Designing a minibinder for the copper chaperone PCu(A)C

The binder covers a surface of PCu(A)C, a copper chaperone from a Gemmatimonadota bacterium, made up of several loops, the neighbouring strands and a short helix near the end of the chain. The binder has 68 residues in three helices. All structures and outcomes here come from computer modelling, and none is a measurement.

Target sequence, possibly one domain of the protein: MRRVLLALGLAAACTGSDPLLERVRSAEVTIGDLDVARAYALPPFTDAPMPLYLTVTNRGATADTLVAVRGGEGFPAPMMHGSGMGMLDALPVPAGGALRLEPGALHLMFDPPLPPVARGDSIAVTLTFRRAGSVTIWAPVIGYDEVDAVREE

Starting binder: MESKKEKKFKKRLKEFMELAKEFVKEGKGEEFLEIIRKAAKEYKDSDASRILWNLYHIVLIYIYREER

Folding the sequences together gives this model.
Amino acid sequence: MRRVLLALGLAAACTGSDPLLERVRSAEVTIGDLDVARAYALPPFTDAPMPLYLTVTNRGATADTLVAVRGGEGFPAPMMHGSGMGMLDALPVPAGGALRLEPGALHLMFDPPLPPVARGDSIAVTLTFRRAGSVTIWAPVIGYDEVDAVREE
Amino acid sequence: MESKKEKKFKKRLKEFMELAKEFVKEGKGEEFLEIIRKAAKEYKDSDASRILWNLYHIVLIYIYREER
Repeated sequence: MRRVLLALGLAAACTGSDPLLERVRSAEVTIGDLDVARAYALPPFTDAPMPLYLTVTNRGATADTLVAVRGGEGFPAPMMHGSGMGMLDALPVPAGGALRLEPGALHLMFDPPLPPVARGDSIAVTLTFRRAGSVTIWAPVIGYDEVDAVREE
Repeated sequence: MESKKEKKFKKRLKEFMELAKEFVKEGKGEEFLEIIRKAAKEYKDSDASRILWNLYHIVLIYIYREER
């Protein structure tokens, strides 16, 4: 088991130039005053849900709210979760601030059953904001050992 | 902005991760993950299950970091 875990991580040794990780770092979609960026997912382990993380930045003077999330073809709708709370119906995006979905904090989860997912795949997620409307971002699937290379500080 | 529940969770998360680190130090990281997974499945469709899956993922991230 430990050798298999190491094999999943080896390709990321030169993380600064990895095209997959650069896709995460540079990926961005804009809707109204909102930027949705740094989306990535981690491959589901056994029968665990698949987590997906991203950041929404609000450049505007009016707060918005993430009120719905949908998955792409073949995937269930993911659920919004708080770090110390279960499912959440909506997530605020403060005026001039950000909504950050990060491991151990707020996040999205896709419940099994899921299609096969491997590093390098892209997961579509469509976010619906109360004010800005709906936008789709593609989240690359990266390895568990690659999170530090794409995480915001 | 952090809710009251999120602040309490962050405090408990630090305690939980110290336990996870002890399991990993003893070579029992996969055993610890299995404990979390079984508990999350036992409490299926509850807030507790969702919190446990969040913990599962951060323990996985920690284990992979330590094995690089």

Each round mutates the working design, the best binder so far, and is compared with it. Mutations always refer to the binder.

Round 1, p.Phe9Trp/p.Arg37Gln, scores above the starting binder and becomes the working design. In helix 1, Trp9 keeps the phenylalanine's packing against target Ser83 and Gly84, and its indole NH allows a new hydrogen bond to the Gly104 backbone. In helix 2, Gln37 gives up a salt bridge to target Asp47. The new bond may be the gain, but the mutations come together.

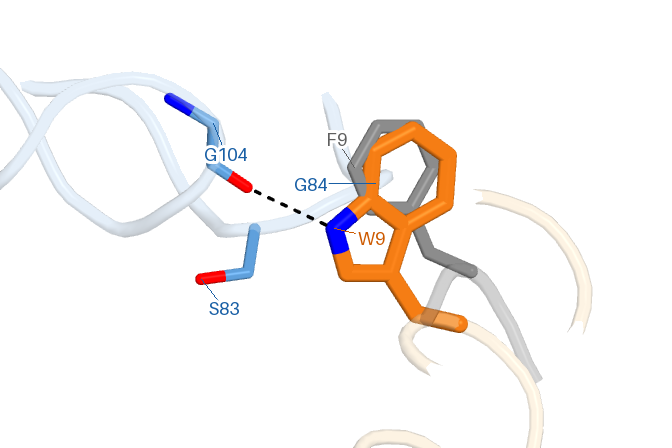
Position 9 in p.Phe9Trp, with the old side chain gray, the new one orange, and target Ser83, Gly84 and Gly104 blue. Only one of the repeated predictions is pictured each time, with dashes for its possible hydrogen bonds; the text goes by what most predictions agree on, which may be fewer bonds.

Round 2, p.Trp53Phe/p.Leu60Gly, is predicted to weaken binding greatly and is dropped. Both sites lie in helix 3. Phe53 still meets target Ala48 and Pro49 and adds Phe45, but loses Met109. Gly60 gives up the leucine's packing on target Phe45 and Tyr144. Either loss could matter.

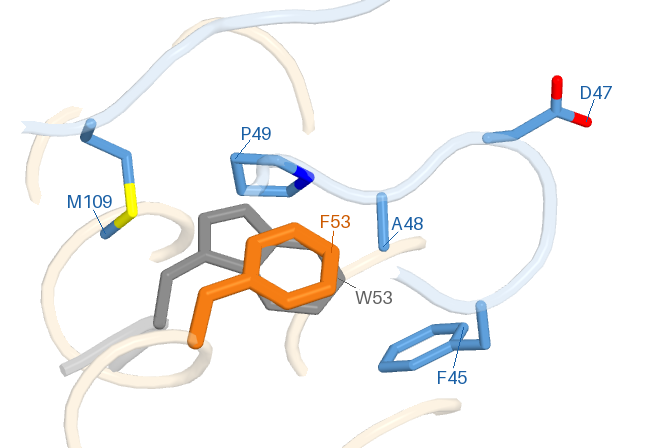
The p.Trp53Phe site beside target Phe45, Ala48, Pro49 and Met109.

Round 3, p.Trp9Phe/p.Tyr64Ala, underperforms in silico and is not kept. Phe9 cannot donate the hydrogen bond to target Gly104. Late in helix 3, Ala64 still touches target Tyr144 and Asp145 but is too short to reach Phe45.

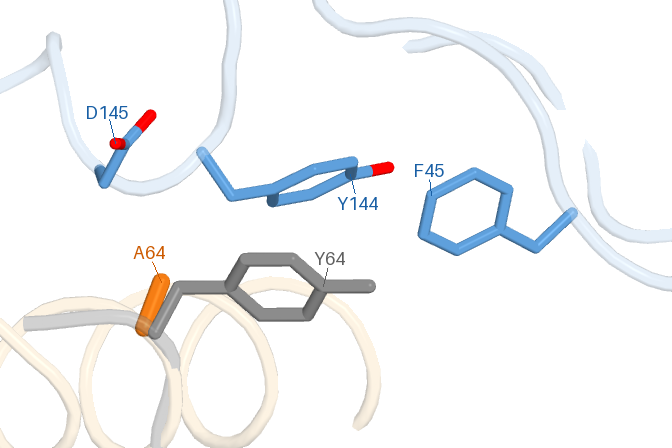
The p.Tyr64Ala site with target Phe45, Tyr144 and Asp145.

Round 4, p.Asn54Arg/p.Ile61Leu, scores far below the working design and is discarded. The model cannot place this binder reliably, so there are no new contacts to read. In helix 3, Asn54 had bonded to the backbone of target Gly104 and Ala105, and Ile61 had rested on Leu42, Pro103 and Val147. A long arginine may not fit there.

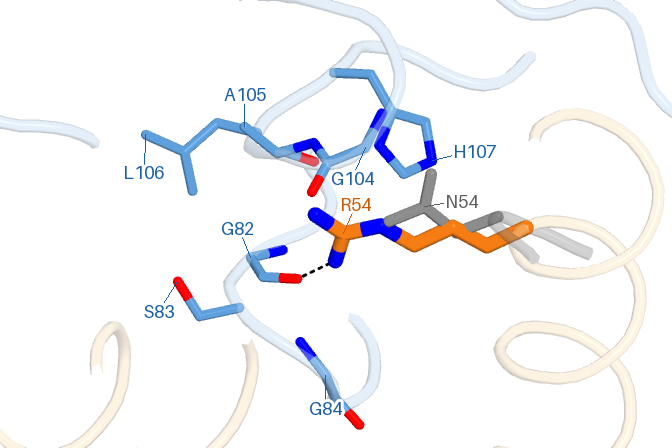
The p.Asn54Arg site near target Gly104, Ala105 and His107.

Round 5, p.Asn54Asp, is less likely to bind, by the model, and is set aside. Aspartate stays against target His107 but loses both backbone hydrogen bonds, plausibly because it lacks asparagine's donor group and nothing replaces them in this pose.

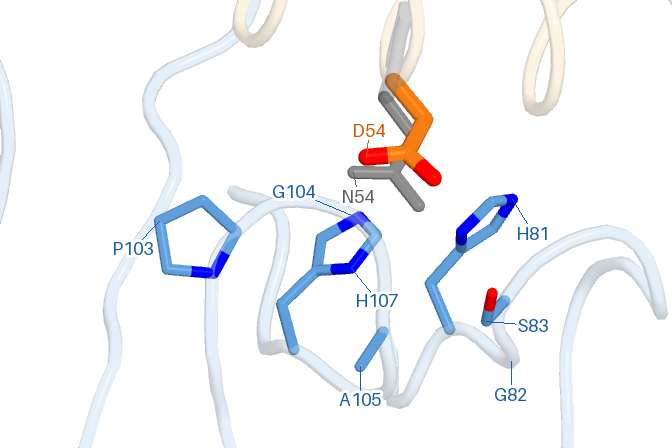
The p.Asn54Asp site with target Gly104, Ala105 and His107.

Round 6, p.Leu13Glu/p.Leu60Met, underperforms badly in silico and is dropped. Met60 keeps the leucine's contacts with target Phe45 and Tyr144. Position 13 in helix 1 hardly reaches the target in either form, yet binder Trp9 loses its bond to target Gly104. A charge replacing leucine may disturb the binder's own packing.

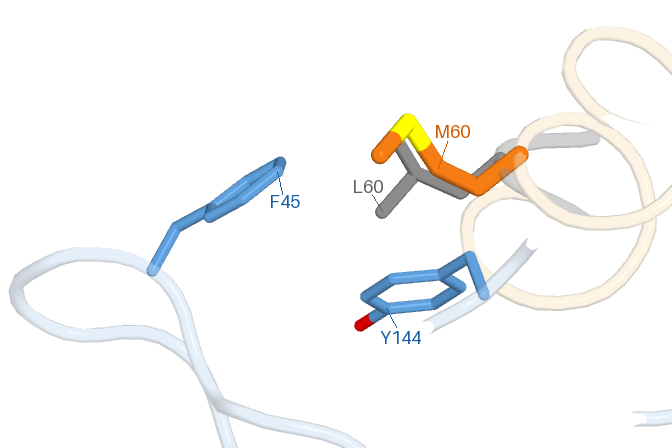
The p.Leu60Met site next to target Phe45 and Tyr144.

Round 7, p.Tyr56Leu, is predicted to strengthen binding and joins the working design. This helix 3 position only grazes target Phe45 and Ala48, before and after. Binder Gln37 now packs against Phe45, perhaps given room by the smaller side chain, though the contacts offer no firm explanation.

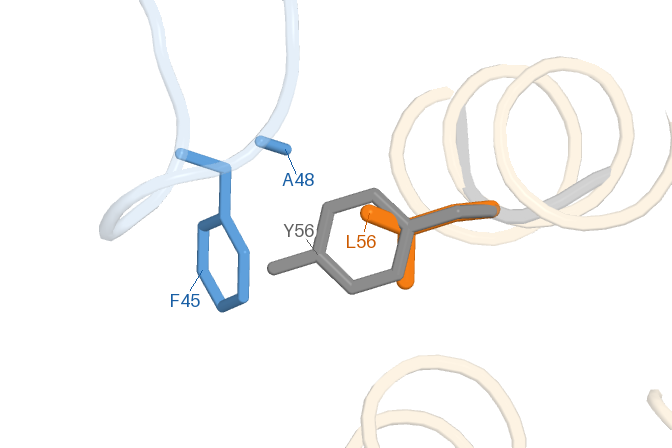
The p.Tyr56Leu site near target Phe45 and Ala48.

Round 8, p.Glu6Asp/p.Trp53Gln, is much less likely to bind, by the model, and is not kept. Position 6 in helix 1 loses only a faint touch on target Ser83. Gln53 keeps target Pro49 and Met109 but loses Ala48, and its polar amide probably covers this nonpolar patch less well than an indole.

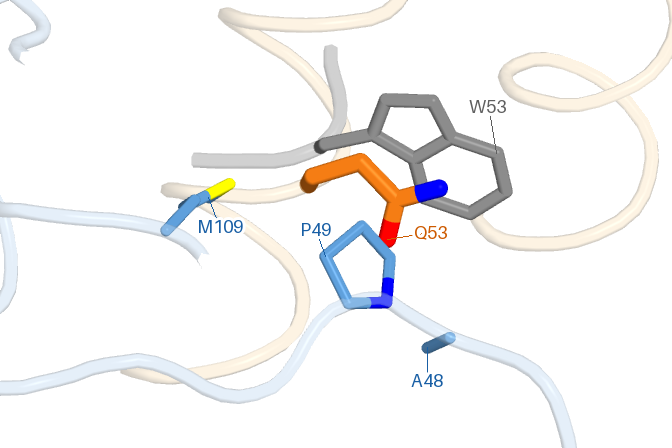
The p.Trp53Gln site with target Ala48, Pro49 and Met109.

Round 9, p.Lys8Leu/p.Asn54Asp, scores far below the working design and is discarded. Position 8 in helix 1 has no lasting target contact either way. Asp54 trades the hydrogen bond to the target's Gly104 backbone for one to Ser83, while binder Trp53 leaves target Met109.

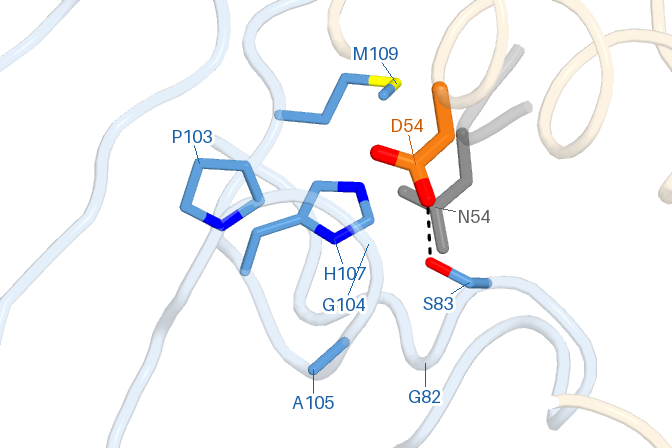
The p.Asn54Asp site among target Ser83, Gly104, His107 and Met109.

Round 10, p.Asn54Asp alone, now with Leu56 present, is predicted to weaken binding sharply and is dropped. The same exchange of target Gly104 for Ser83 appears, and binder Ile58 slips off target Pro103. The aspartate is thus enough for a loss like that of round 9.

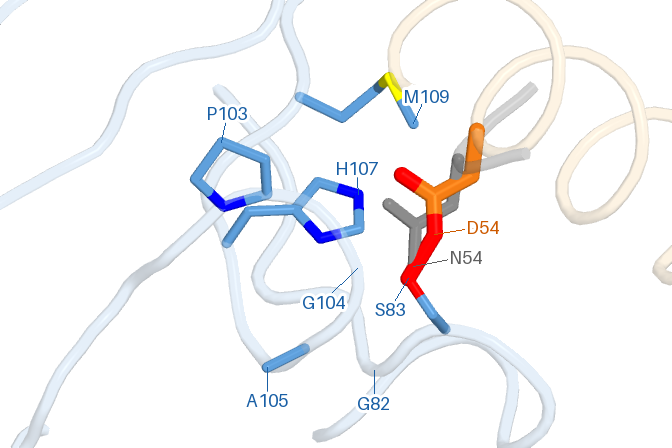
The p.Asn54Asp site beside target Ser83, Pro103 and Gly104.

Round 11, p.His57Asn, underperforms in silico, so the histidine stays. In the middle of helix 3, Asn57 still packs on target Pro51 but loses the hydrogen bond to the Pro49 backbone, perhaps for lack of reach.

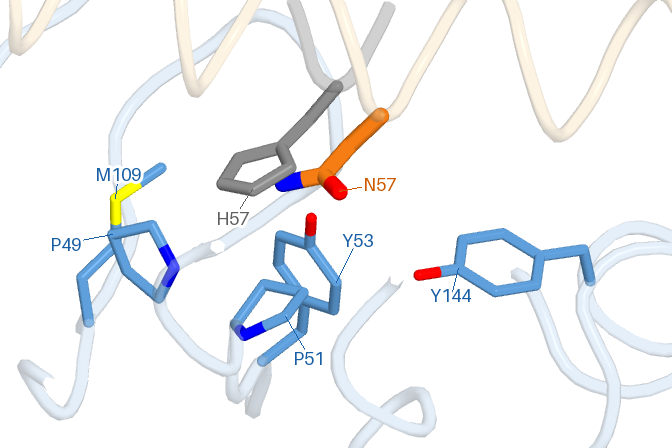
The p.His57Asn site with target Pro49 and Pro51.

Round 12, p.Leu60Gly, scores far below the working design and is set aside. Without a side chain, position 60 leaves target Phe45 and only brushes Tyr144. Binder Leu56 gains contact with Phe45, and binder Lys41 swaps its salt bridge with target Asp47 for a bond to the Thr46 backbone. These shifts apparently do not make up for the lost packing.

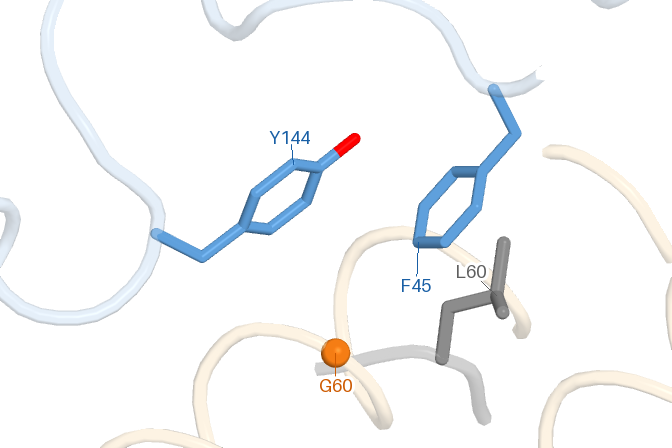
The p.Leu60Gly site facing target Phe45 and Tyr144.

Round 13, p.Leu13Glu/p.Tyr64Leu, is far less likely to bind, by the model, and is not kept. Leu64 retains contact with target Tyr144 and Asp145. Glu13 bonds to target Ser83, but binder Trp9 again loses its bond to Gly104. That echoes round 6 and casts suspicion on the glutamate, without isolating it.

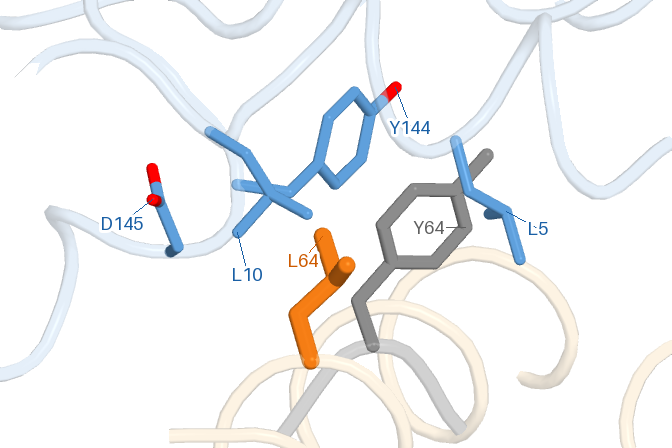
The p.Tyr64Leu site beside target Tyr144 and Asp145.

Round 14, p.Lys41Arg/p.Arg68Lys, scores about level with the working design, which stays unchanged. Arg41 in helix 2 preserves the salt bridge to target Asp47. At the binder's C-terminus, Lys68 touches target Asp145 without the arginine's salt bridge. Both swaps keep a positive charge, and the pair seems tolerated.

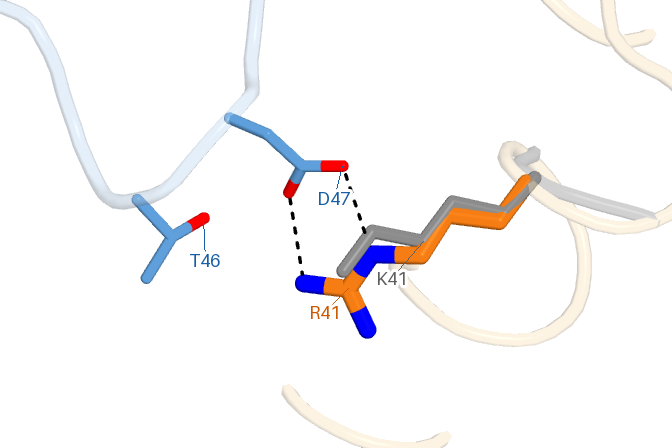
The p.Lys41Arg site with target Thr46 and Asp47.

Round 15, p.Leu33Ile/p.Trp53Met, underperforms heavily in silico and is discarded. Ile33 in helix 2 gains packing on target Phe45, and Met53 meets Ala48, Pro49 and Met109 just as tryptophan did. The contacts do not explain the drop, though a flexible chain may be a poor substitute for a broad, rigid ring.

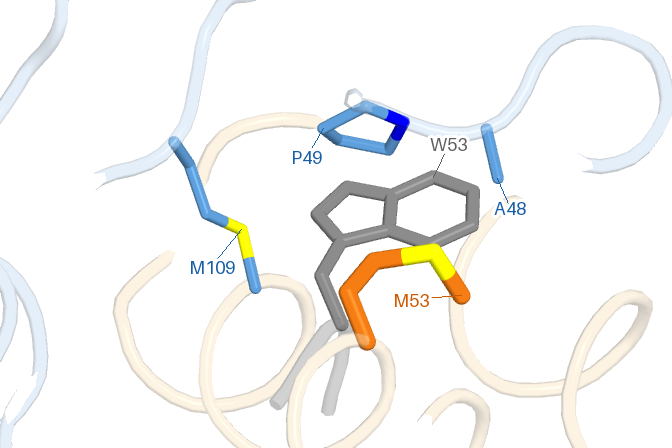
The p.Trp53Met site against target Ala48, Pro49 and Met109.

Round 16, p.Asn54Asp/p.Leu60Gly, outperforms the working design in silico and replaces it, although each mutation alone scored far below that same design. Asp54 leaves target Gly104 and His107, packs on Ser83, and forms hydrogen bonds to His81 and the Gly84 backbone, neither of which it made earlier. Gly60 again barely meets target Tyr144, while binder Leu56 covers Phe45. Removing the leucine may let helix 3 settle where the carboxylate finds suitable donors.

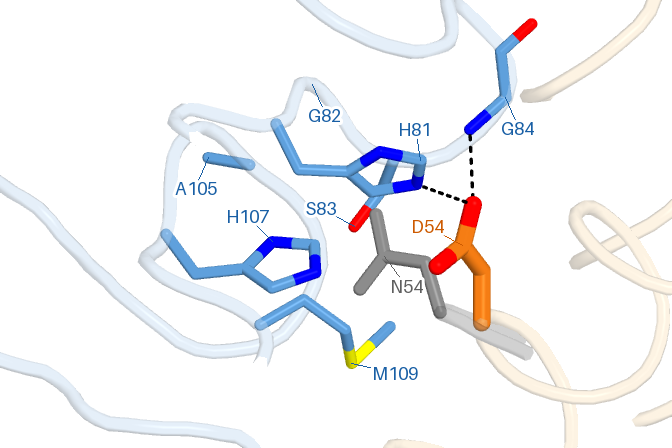
The p.Asn54Asp site with target His81, Ser83 and Gly84.

Round 17, p.Ser3Gly/p.Ile61Val, is predicted to weaken binding greatly and is dropped. Near the binder's N-terminus, Gly3 loses only a marginal contact with target Met85. Val61, one carbon smaller than isoleucine, keeps target Pro103 and Val147 but loses Leu42 and Tyr144. An underfilled pocket is the likelier cause.

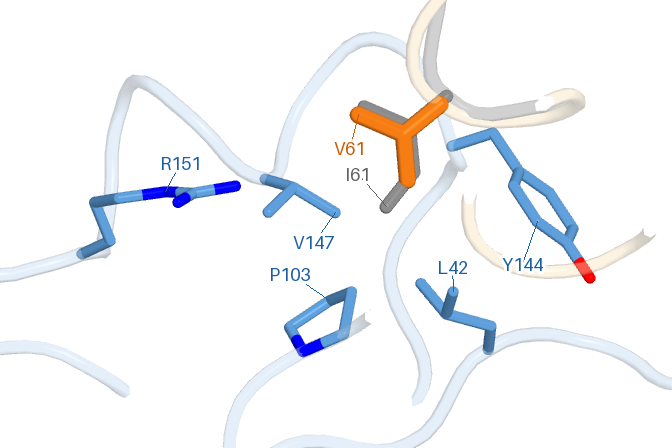
The p.Ile61Val site among target Leu42, Pro103, Tyr144 and Val147.

Round 18, p.Gln37Glu/p.Asp54Ser, scores far below the working design and is not kept. Glu37 still packs on target Phe45, though it adds a negative charge near an acidic loop. Ser54 bonds to target His107 in place of His81 and Gly84, possibly undoing what compensated for Gly60.

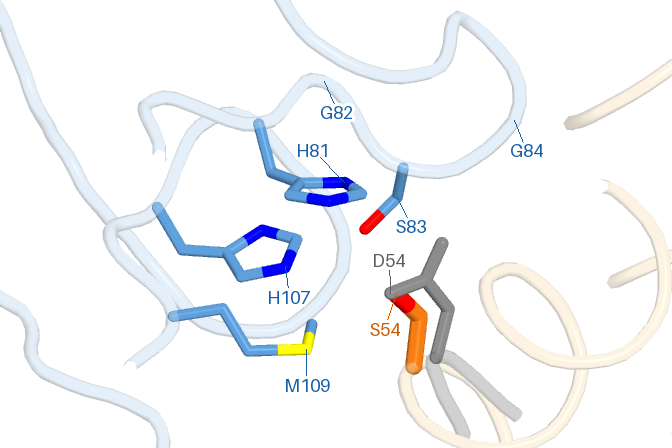
The p.Asp54Ser site near target His81, Gly84 and His107.

The best design overall is that of round 16, carrying p.Phe9Trp/p.Arg37Gln/p.Asn54Asp/p.Tyr56Leu/p.Leu60Gly. It scores far above the start, and its interface is predicted with confidence.

Final binder: MESKKEKKWKKRLKEFMELAKEFVKEGKGEEFLEIIQKAAKEYKDSDASRILWDLLHIVGIYIYREER

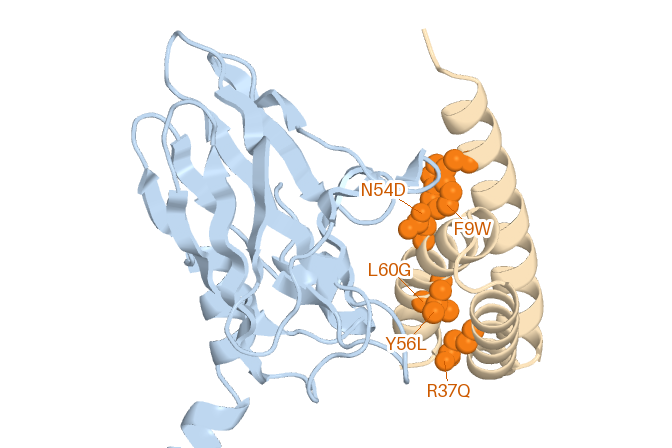
The final complex, with the target pale blue, the binder pale orange and the side chains that differ from the start as orange spheres.

The predictions favor an interface carried by helix 3, with tryptophan at binder position 53 over target Ala48 and Pro49, histidine at 57 against Pro51, isoleucine at 61 among Leu42, Pro103, Tyr144 and Val147, and tyrosine at 64 on Phe45 and Tyr144. Leucine is preferred to tyrosine at 56. From helix 1, Trp9 supplies both packing and a hydrogen bond to the target's Gly104 backbone. Binder Arg50 and Arg65, never varied, pair with target Asp111 and Asp148.

Binder positions 54 and 60 are best chosen together: the model favors aspartate with glycine, then asparagine with leucine, and penalizes either mixed pair. It also disfavors designs with smaller side chains at 53, 57, 61 or 64, glutamate at 13, or arginine or serine at 54, although of these only the change at 57 was tested alone.